The starting design is a 69-residue minibinder that lays two helices against its target, a DUF2478 domain-containing protein from Ignavibacteriota.

Target sequence: MNKIKIVTGKIKTGKTTRLMRWATSQKNIDGIFQPVIDDKRFVYHIGSRTLKPLETSETENVTSIGKYNFSNQTFAWSQKILSDYAAKNLDWIIVDEIGPLELQGKGLEPVISKLLSERENIHSKILCVVRDSILEKFIEHYGLQNDYEIFELKE

Starting design: MTEEERAMLERIKARLREMAREVREAAASGDPEAVEEYERNLGDYMIGADLYAENVLDRERKERRRRRQ

Predicted structure:
Amino acid sequence: MNKIKIVTGKIKTGKTTRLMRWATSQKNIDGIFQPVIDDKRFVYHIGSRTLKPLETSETENVTSIGKYNFSNQTFAWSQKILSDYAAKNLDWIIVDEIGPLELQGKGLEPVISKLLSERENIHSKILCVVRDSILEKFIEHYGLQNDYEIFELKE
Amino acid sequence: MTEEERAMLERIKARLREMAREVREAAASGDPEAVEEYERNLGDYMIGADLYAENVLDRERKERRRRRQ
Repeated sequence: MNKIKIVTGKIKTGKTTRLMRWATSQKNIDGIFQPVIDDKRFVYHIGSRTLKPLETSETENVTSIGKYNFSNQTFAWSQKILSDYAAKNLDWIIVDEIGPLELQGKGLEPVISKLLSERENIHSKILCVVRDSILEKFIEHYGLQNDYEIFELKE
Repeated sequence: MTEEERAMLERIKARLREMAREVREAAASGDPEAVEEYERNLGDYMIGADLYAENVLDRERKERRRRRQ
């Protein structure tokens, strides 16, 4: 049974809404979402029901991508949350979203690499949200060939 | 509540009114596919808006309790 589940699709296809609805019906689940609210990206932590801005107008302590600045403090907070999950007996760990930053070793890294590398040693299934456009690179980057399952969200 | 939060809540309110108007206009034009798309977009936006508003309100409640101690 594959531990890695992938929700994929194009931008703005309602994946966050469907995933959040699905998550509310599950027990023993935790993780993070990266909702976009009024064109700004946030990180939402399920377990603490805490929302922090990821996209910021600050110029200090940020990771810059084009014209956007992302808070390193929010990334560090997110990394801390995810780093604790391997030791917990969760049924599901949600990571929404893994994107180009992580493929460059930034953002939520190195915690994503550590978590996925330990997948056979933990009870939890790990649900990763990944855009169609980078799915092949994601699989190759984390060495998941033939070791994942596409997860279909029901309506 | 911070000035940034107040400004964001006002932008969220304005955007919700605009999206509701877009749904009404699509319905009036008799385009069921547009109605379905715009209603989905509004619903998705409302989920994020509710998360933001609840986070602000929860922080305000916690701050009020601390000040009364």

On the binder's first helix, M8 rests against the target's I37, D38 and F42, while R11 forms a salt bridge with the target's D38, close to the like-charged K40. I37, D38 and K40 belong to one loop. On the binder's second helix, D44 and I47 meet T17 in a target helix, and Y45 hydrogen-bonds to the target's D38. Farther along, binder L51, Y52 and N55 cover the target's I37 and its strand residues F42, Y44 and L51.

All structures and binding effects here come from computation, and none has been measured. Each candidate is made from, and compared with, the best design so far, called the parent.

What would you expect from R11V with D44R, which replaces the binder's salt bridge to target D38 and its hydrogen bond to target T17? Expect much weaker binding. The candidate has no reliable pose, so the parent stays. Valine cannot pair with an aspartate, and arginine brings positive charge toward a target helix that already carries R18 and R21. Either change could be responsible.

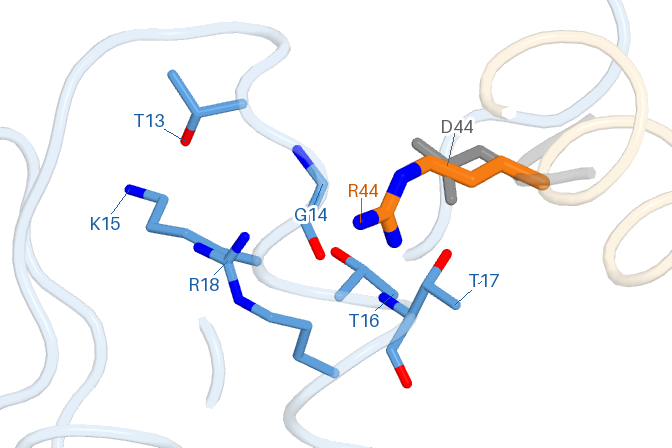
D44R is overlaid on the parent's pose near target T17 and R18, with the old side chain gray, the new one orange and target residues blue. In every panel, a dashed line is a polar contact in that particular model; only those that persist from model to model count as bonds in the text.

Binder R11 pairs with target D38, and binder Y52 lies against target I37, F42 and L51. Does the R11F, Y52D candidate gain or lose affinity? It is predicted to lose a great deal, and no dependable placement emerges. Phenylalanine gives up the charge pair, while aspartate puts a charge against a hydrophobic patch, so both are plausible causes.

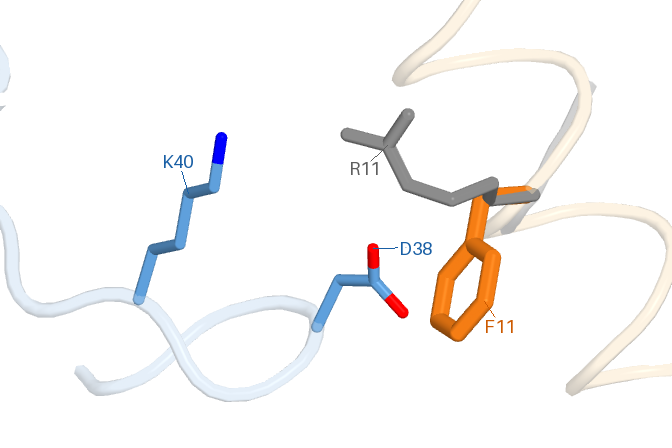
R11F is overlaid on the parent's pose beside target D38 and K40.

Binder N55 touches target L51. Does N55Y leave binding unchanged? No, predicted binding goes up, and this candidate becomes the parent. The tyrosine keeps the contact with target L51 and reaches P53 as well. An aromatic ring probably covers these nonpolar side chains better than a small amide can. The gain comes even though binder D44 loses its hydrogen bond to target T17 and binder Y52 loses touch with target L51.

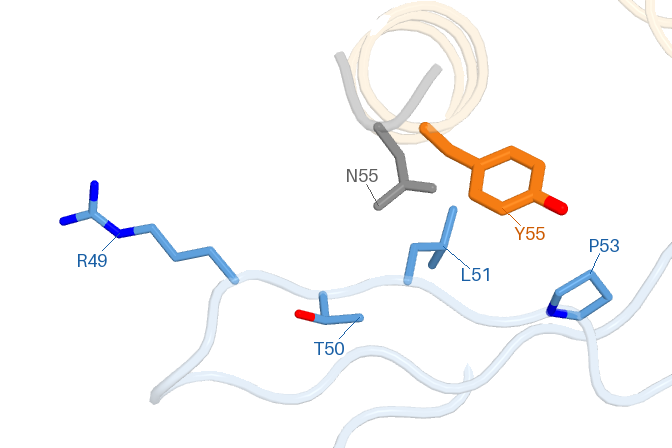
N55Y is shown with target L51 and P53.

In this parent, binder M8 sits against target I37, D38 and F42, and binder L51 against target M20 and Y44. How does M8R with L51V compare? It falls far short in predicted affinity and is dropped. The pose shifts: R8 bridges to target D38 but leaves I37 and F42, while V51 touches target M20, P35 and Y44. Binder D44 loses its contacts with target T17 and R21. The shorter valine may draw the helix out of position, though the two changes cannot be separated here.

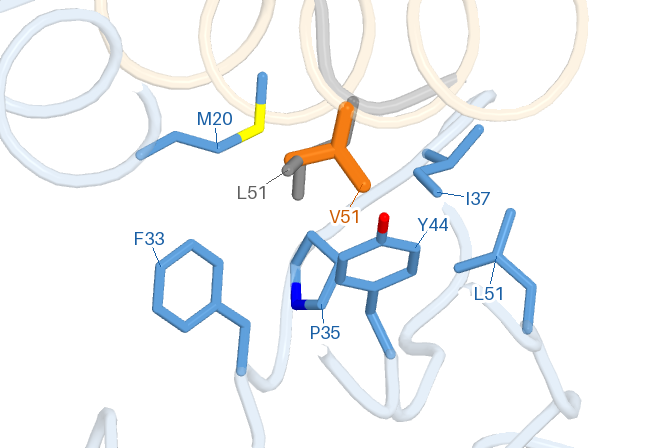
L51V is shown among target M20, P35 and Y44, with the old binder overlaid on the new pose.

Binder L51 contacts target M20 and Y44, and its neighbor Y52 contacts target I37 and F42. Would L51V with Y52F bind better or worse? Far worse, by prediction, with no trustworthy pose. Y52F removes only a hydroxyl, which could still matter, but L51V has now appeared in two large losses. Valine is shorter than leucine and less at home in a helix, which makes it a reasonable suspect.

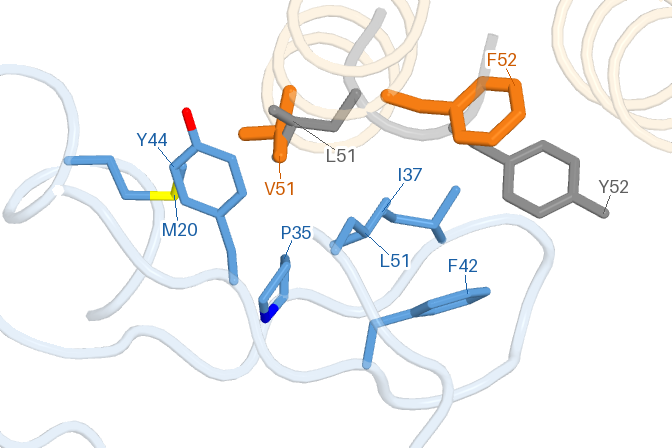
L51V and Y52F are shown with target M20, I37, F42 and Y44.

What would you expect from G43A, G48L and E54N together? Binder G43 only grazes target R21, G48 only grazes target I37, and E54 has no lasting contact. Expect stronger binding, and all three changes carry forward. L48 now fits against target T17 and I37, whereas A43 and N54 remain as uninvolved as their predecessors. Binder E4 also gains a salt bridge to target K40. Filling the space over the glycine is the most visible explanation, but replacing both glycines may also steady the helix, and no change is tested alone.

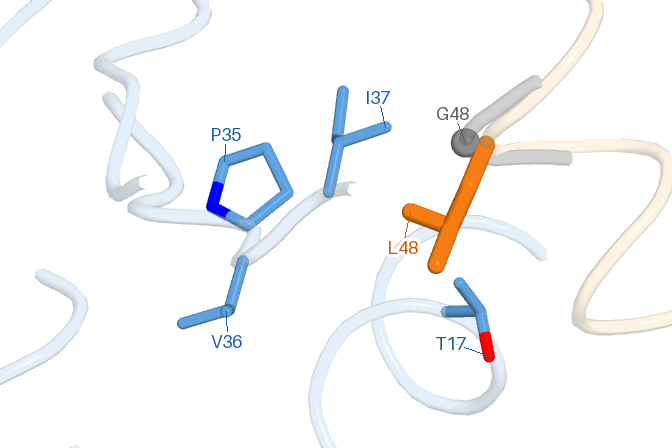
G48L is shown with target T17, P35 and I37.

Binder D44 now touches target T17 and forms salt bridges with R18 and R21, while binder L48 lies against target T17 and I37. Does D44V with L48E gain or lose affinity? The prediction is a heavy loss, without a credible pose. The candidate removes an acid from beside the target's arginines and places one where a hydrophobic side chain was tucked in. Both moves probably mismatch the surface.

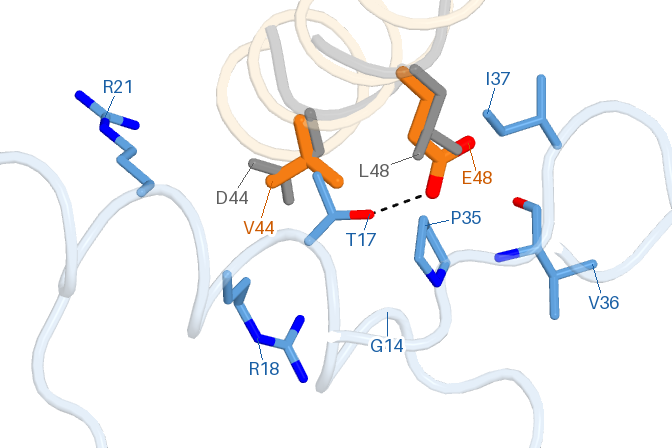
L48E and D44V are shown with target T17, R18, R21 and I37.

Do R11M, R40P and L48R together leave binding unchanged? In the binder, R11 pairs with target D38, R40 is near the like-charged target R18, and L48 covers target T17 and I37. No, predicted binding goes down sharply, and the binder finds no reliable position. Any relief from repulsion at position 40 is apparently outweighed. Methionine forfeits a salt bridge, proline can disrupt a helix, and arginine brings charge to a largely nonpolar site.

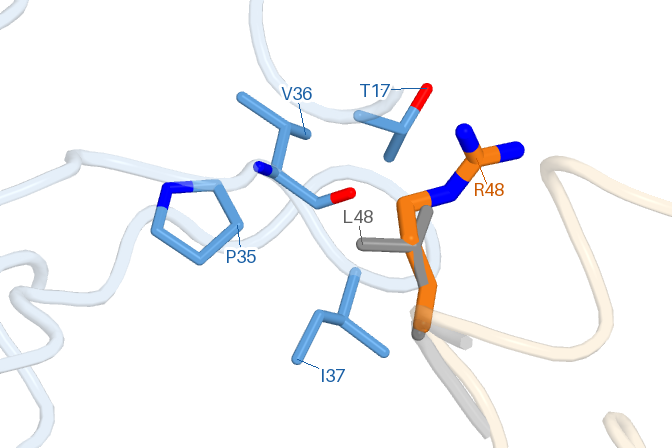
L48R is shown with target T17, P35 and I37.

Binder M8 still nestles against target I37, D38 and F42. How does M8W alone compare with the parent? Its computed affinity is far lower, and it has no dependable pose. Here the loss belongs to a single change. A rigid double ring is probably too bulky for a place that a slender, flexible methionine can fit.

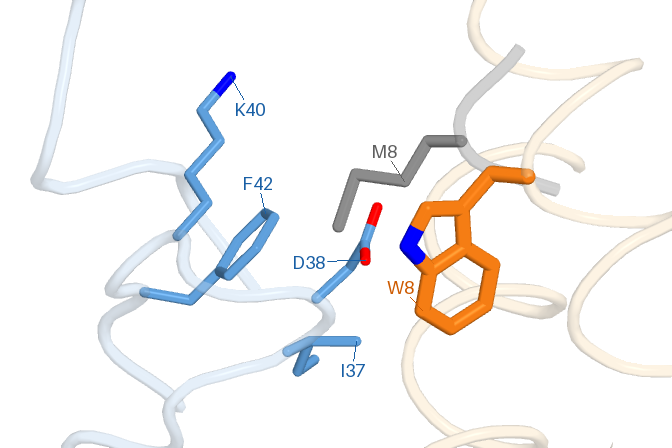
M8W is shown with target I37, D38, K40 and F42.

Binder R11 bridges to target D38, N41 hydrogen-bonds to target R18, and L48 contacts target T17 and I37. Would R11Y, N41D and L48V together bind better or worse? Worse, as modelled, so the parent stays. Y11 lies against target I37 and D38 without the salt bridge, D41 gains a bridge to target R18, and V48 keeps the leucine's partners. Binder L51 loses contact with target M20. The new charge pair seems not to repay the lost one and the smaller side chain at 48, although their shares are unknown.

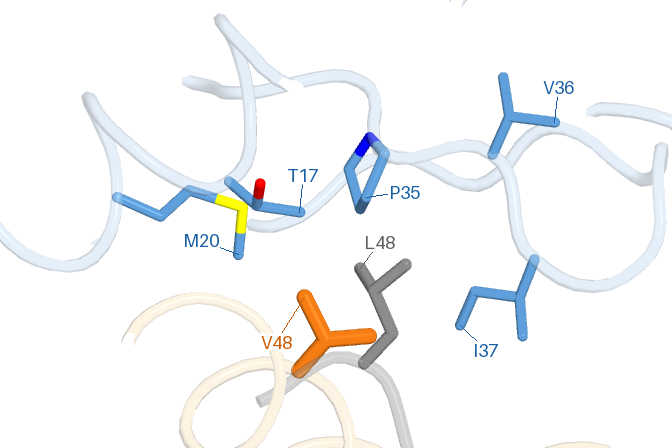
L48V is shown with target T17, M20, P35 and I37.

What would you expect from M8R with L51I, given that binder M8 touches target I37, D38 and F42 and binder L51 touches target M20 and Y44? Expect roughly unchanged binding, which leaves the parent in place. R8 bridges to target D38 and hydrogen-bonds to the backbone of I37, but sits near the positive K40. I51 contacts target Y44 and L51, and binder L48 extends to target M20 and P35. Arginine can evidently be accommodated at position 8, which adds to the suspicion that valine at 51 caused the earlier losses. Isoleucine, though branched like valine, keeps leucine's size.

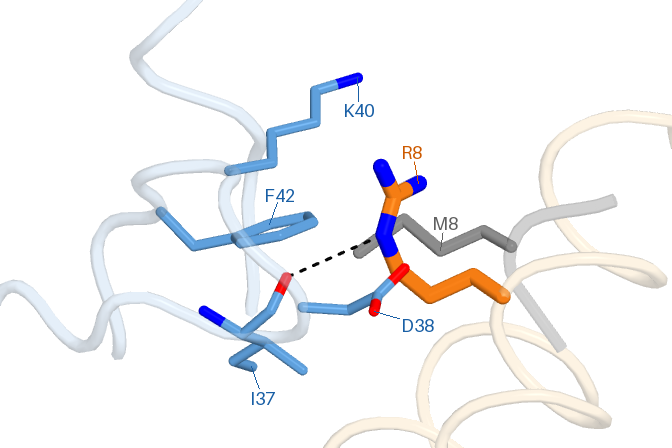
M8R is shown with target I37, D38 and K40.

Binder A43 just brushes target R21, and binder Y55 covers target L51 and P53. Does A43D with Y55W gain or lose affinity? It is predicted to lose substantially. D43 forms no salt bridge with target R21, and W55 keeps target L51 but loses P53. The larger ring may fit this patch poorly, though the contacts hardly explain so large a drop.

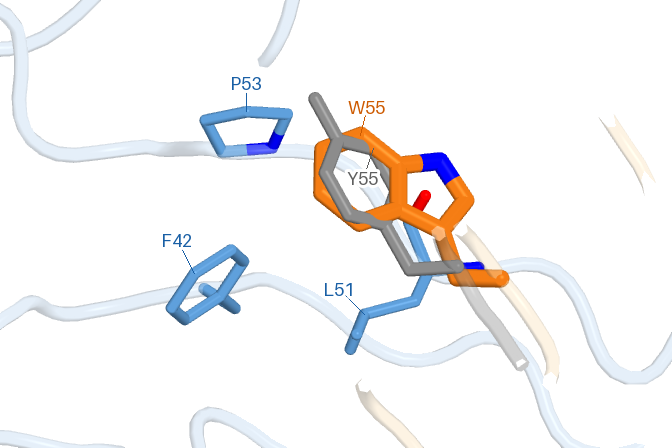
Y55W is shown with target F42, L51 and P53.

Binder E4 pairs with target K40, M8 meets target I37, D38 and F42, and D44 pairs with target R18 and R21. Do E4W, M8S and D44K together leave binding unchanged? No, computed binding falls steeply, and no convincing pose remains. Both acids are gone, serine has little reach, and lysine faces the target's arginines. Every candidate that replaces D44 has fared this way, though always with other changes present.

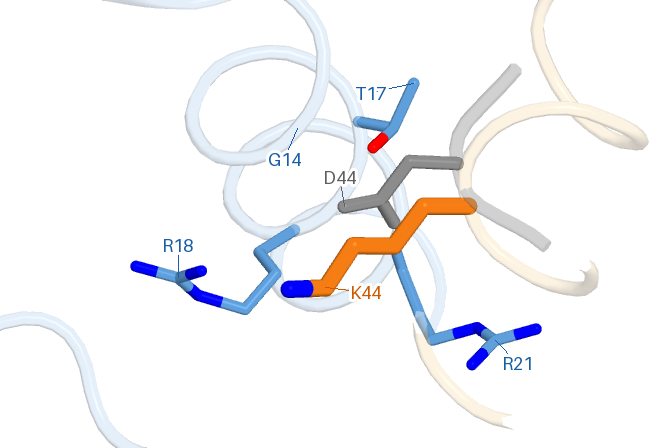
D44K is shown with target T17, R18 and R21.

How does M8R with I47N compare with the parent, in which binder M8 lies against target I37, D38 and F42 and binder I47 against target R21? It outperforms the parent in predicted affinity, and both changes are kept. R8 rests along target D38 and K40 and joins binder R11 in bridging to D38. N47 only skims target M20. Binder R40 now lies against target R21 despite their like charges, D44 loses its bridge to target R18, and L48 touches target M20 as binder L51 leaves it. The added salt bridge may help, but M8R also appeared in a tie and a large loss, so the gain belongs to the pair.

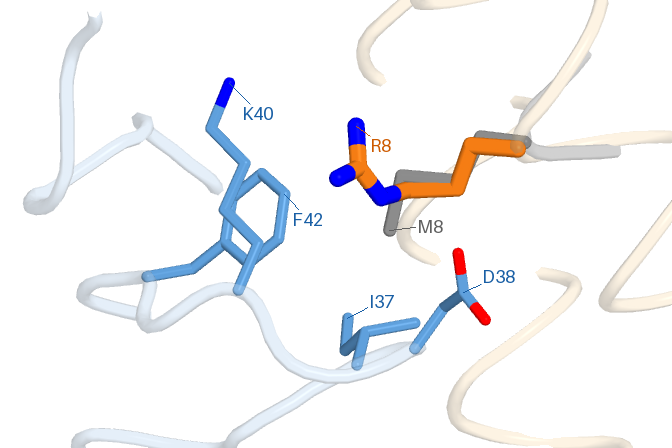
M8R is shown with target D38, K40 and F42.

Binder R11 bridges to target D38, and L48 now contacts target T17, M20, P35 and I37. Would R11M with L48T bind better or worse? Much worse, according to the prediction, with no reliable placement. Threonine is probably too small and polar to stand in for leucine, and R8 alone may not make up for losing the charge at 11.

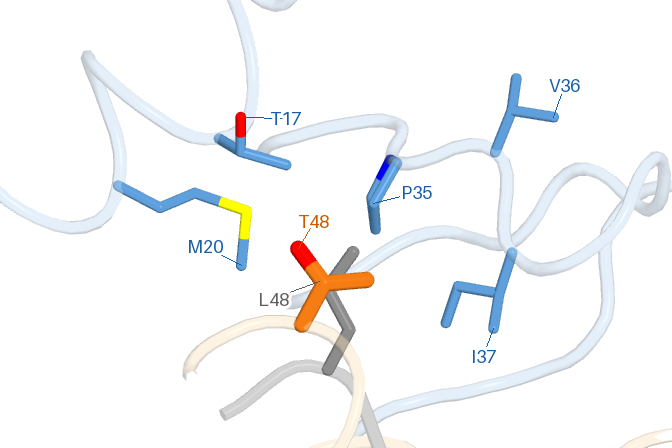
L48T is shown with target T17, M20, P35 and I37.

What would you expect from I12L, E37R and Y45F? Binder I12 touches target I37, binder E37 has no persistent contact, and Y45 by now only brushes target D38. Expect weaker binding, so the parent stays. L12 still touches target I37, neither R37 nor F45 holds a contact, and binder D44 slips off target T17. These small differences do not clearly explain the loss.

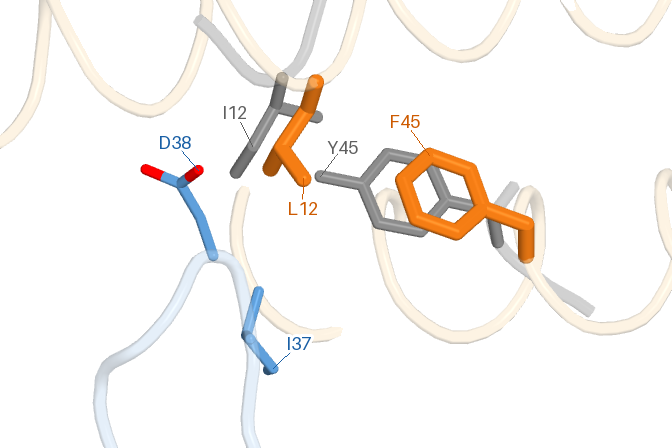
I12L and Y45F are shown with target I37 and D38.

The best design overall is the M8R, I47N candidate, which also inherits N55Y, G43A, G48L and E54N. It is predicted to bind far better than the starting design, and its interface is modelled with confidence.

Final design: MTEEERARLERIKARLREMAREVREAAASGDPEAVEEYERNLADYMNLADLYANYVLDRERKERRRRRQ

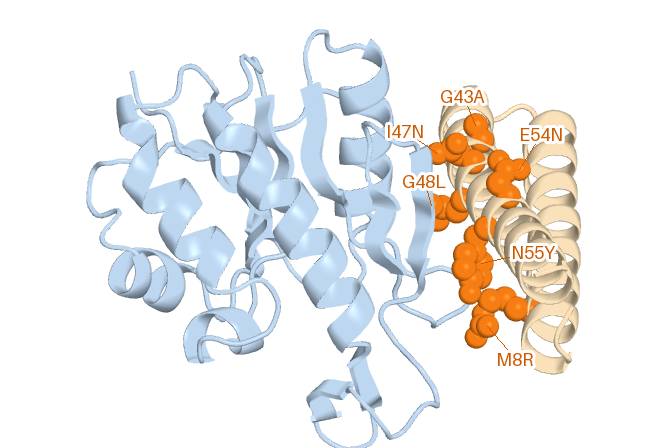
The whole final complex is shown with the target pale blue, the binder pale orange and the side chains that differ from the start as orange spheres.

The predictions favor a binder with a hydrophobic core of contacts flanked by complementary charges. In that core they favor leucine at binder position 48 against target T17, M20, P35 and I37, leucine or isoleucine at 51 against target Y44, and tyrosine at 52 against target I37 and F42, with I12 also touching target I37. Tyrosine at 55, covering target L51 and P53, is the only gain traced to a single change. Around the core they favor arginine at 11 and, together with asparagine at 47, at 8, both facing target D38. They also favor acids at 4 and 44, facing target K40 and R21.

The clearest thing to avoid is tryptophan at binder position 8. On the less certain evidence of combined changes, the predictions also disfavor charged or polar side chains at 48, valine at 51, aspartate at 52, tryptophan with aspartate at 55 and 43, and giving up the charge at 11 or 44.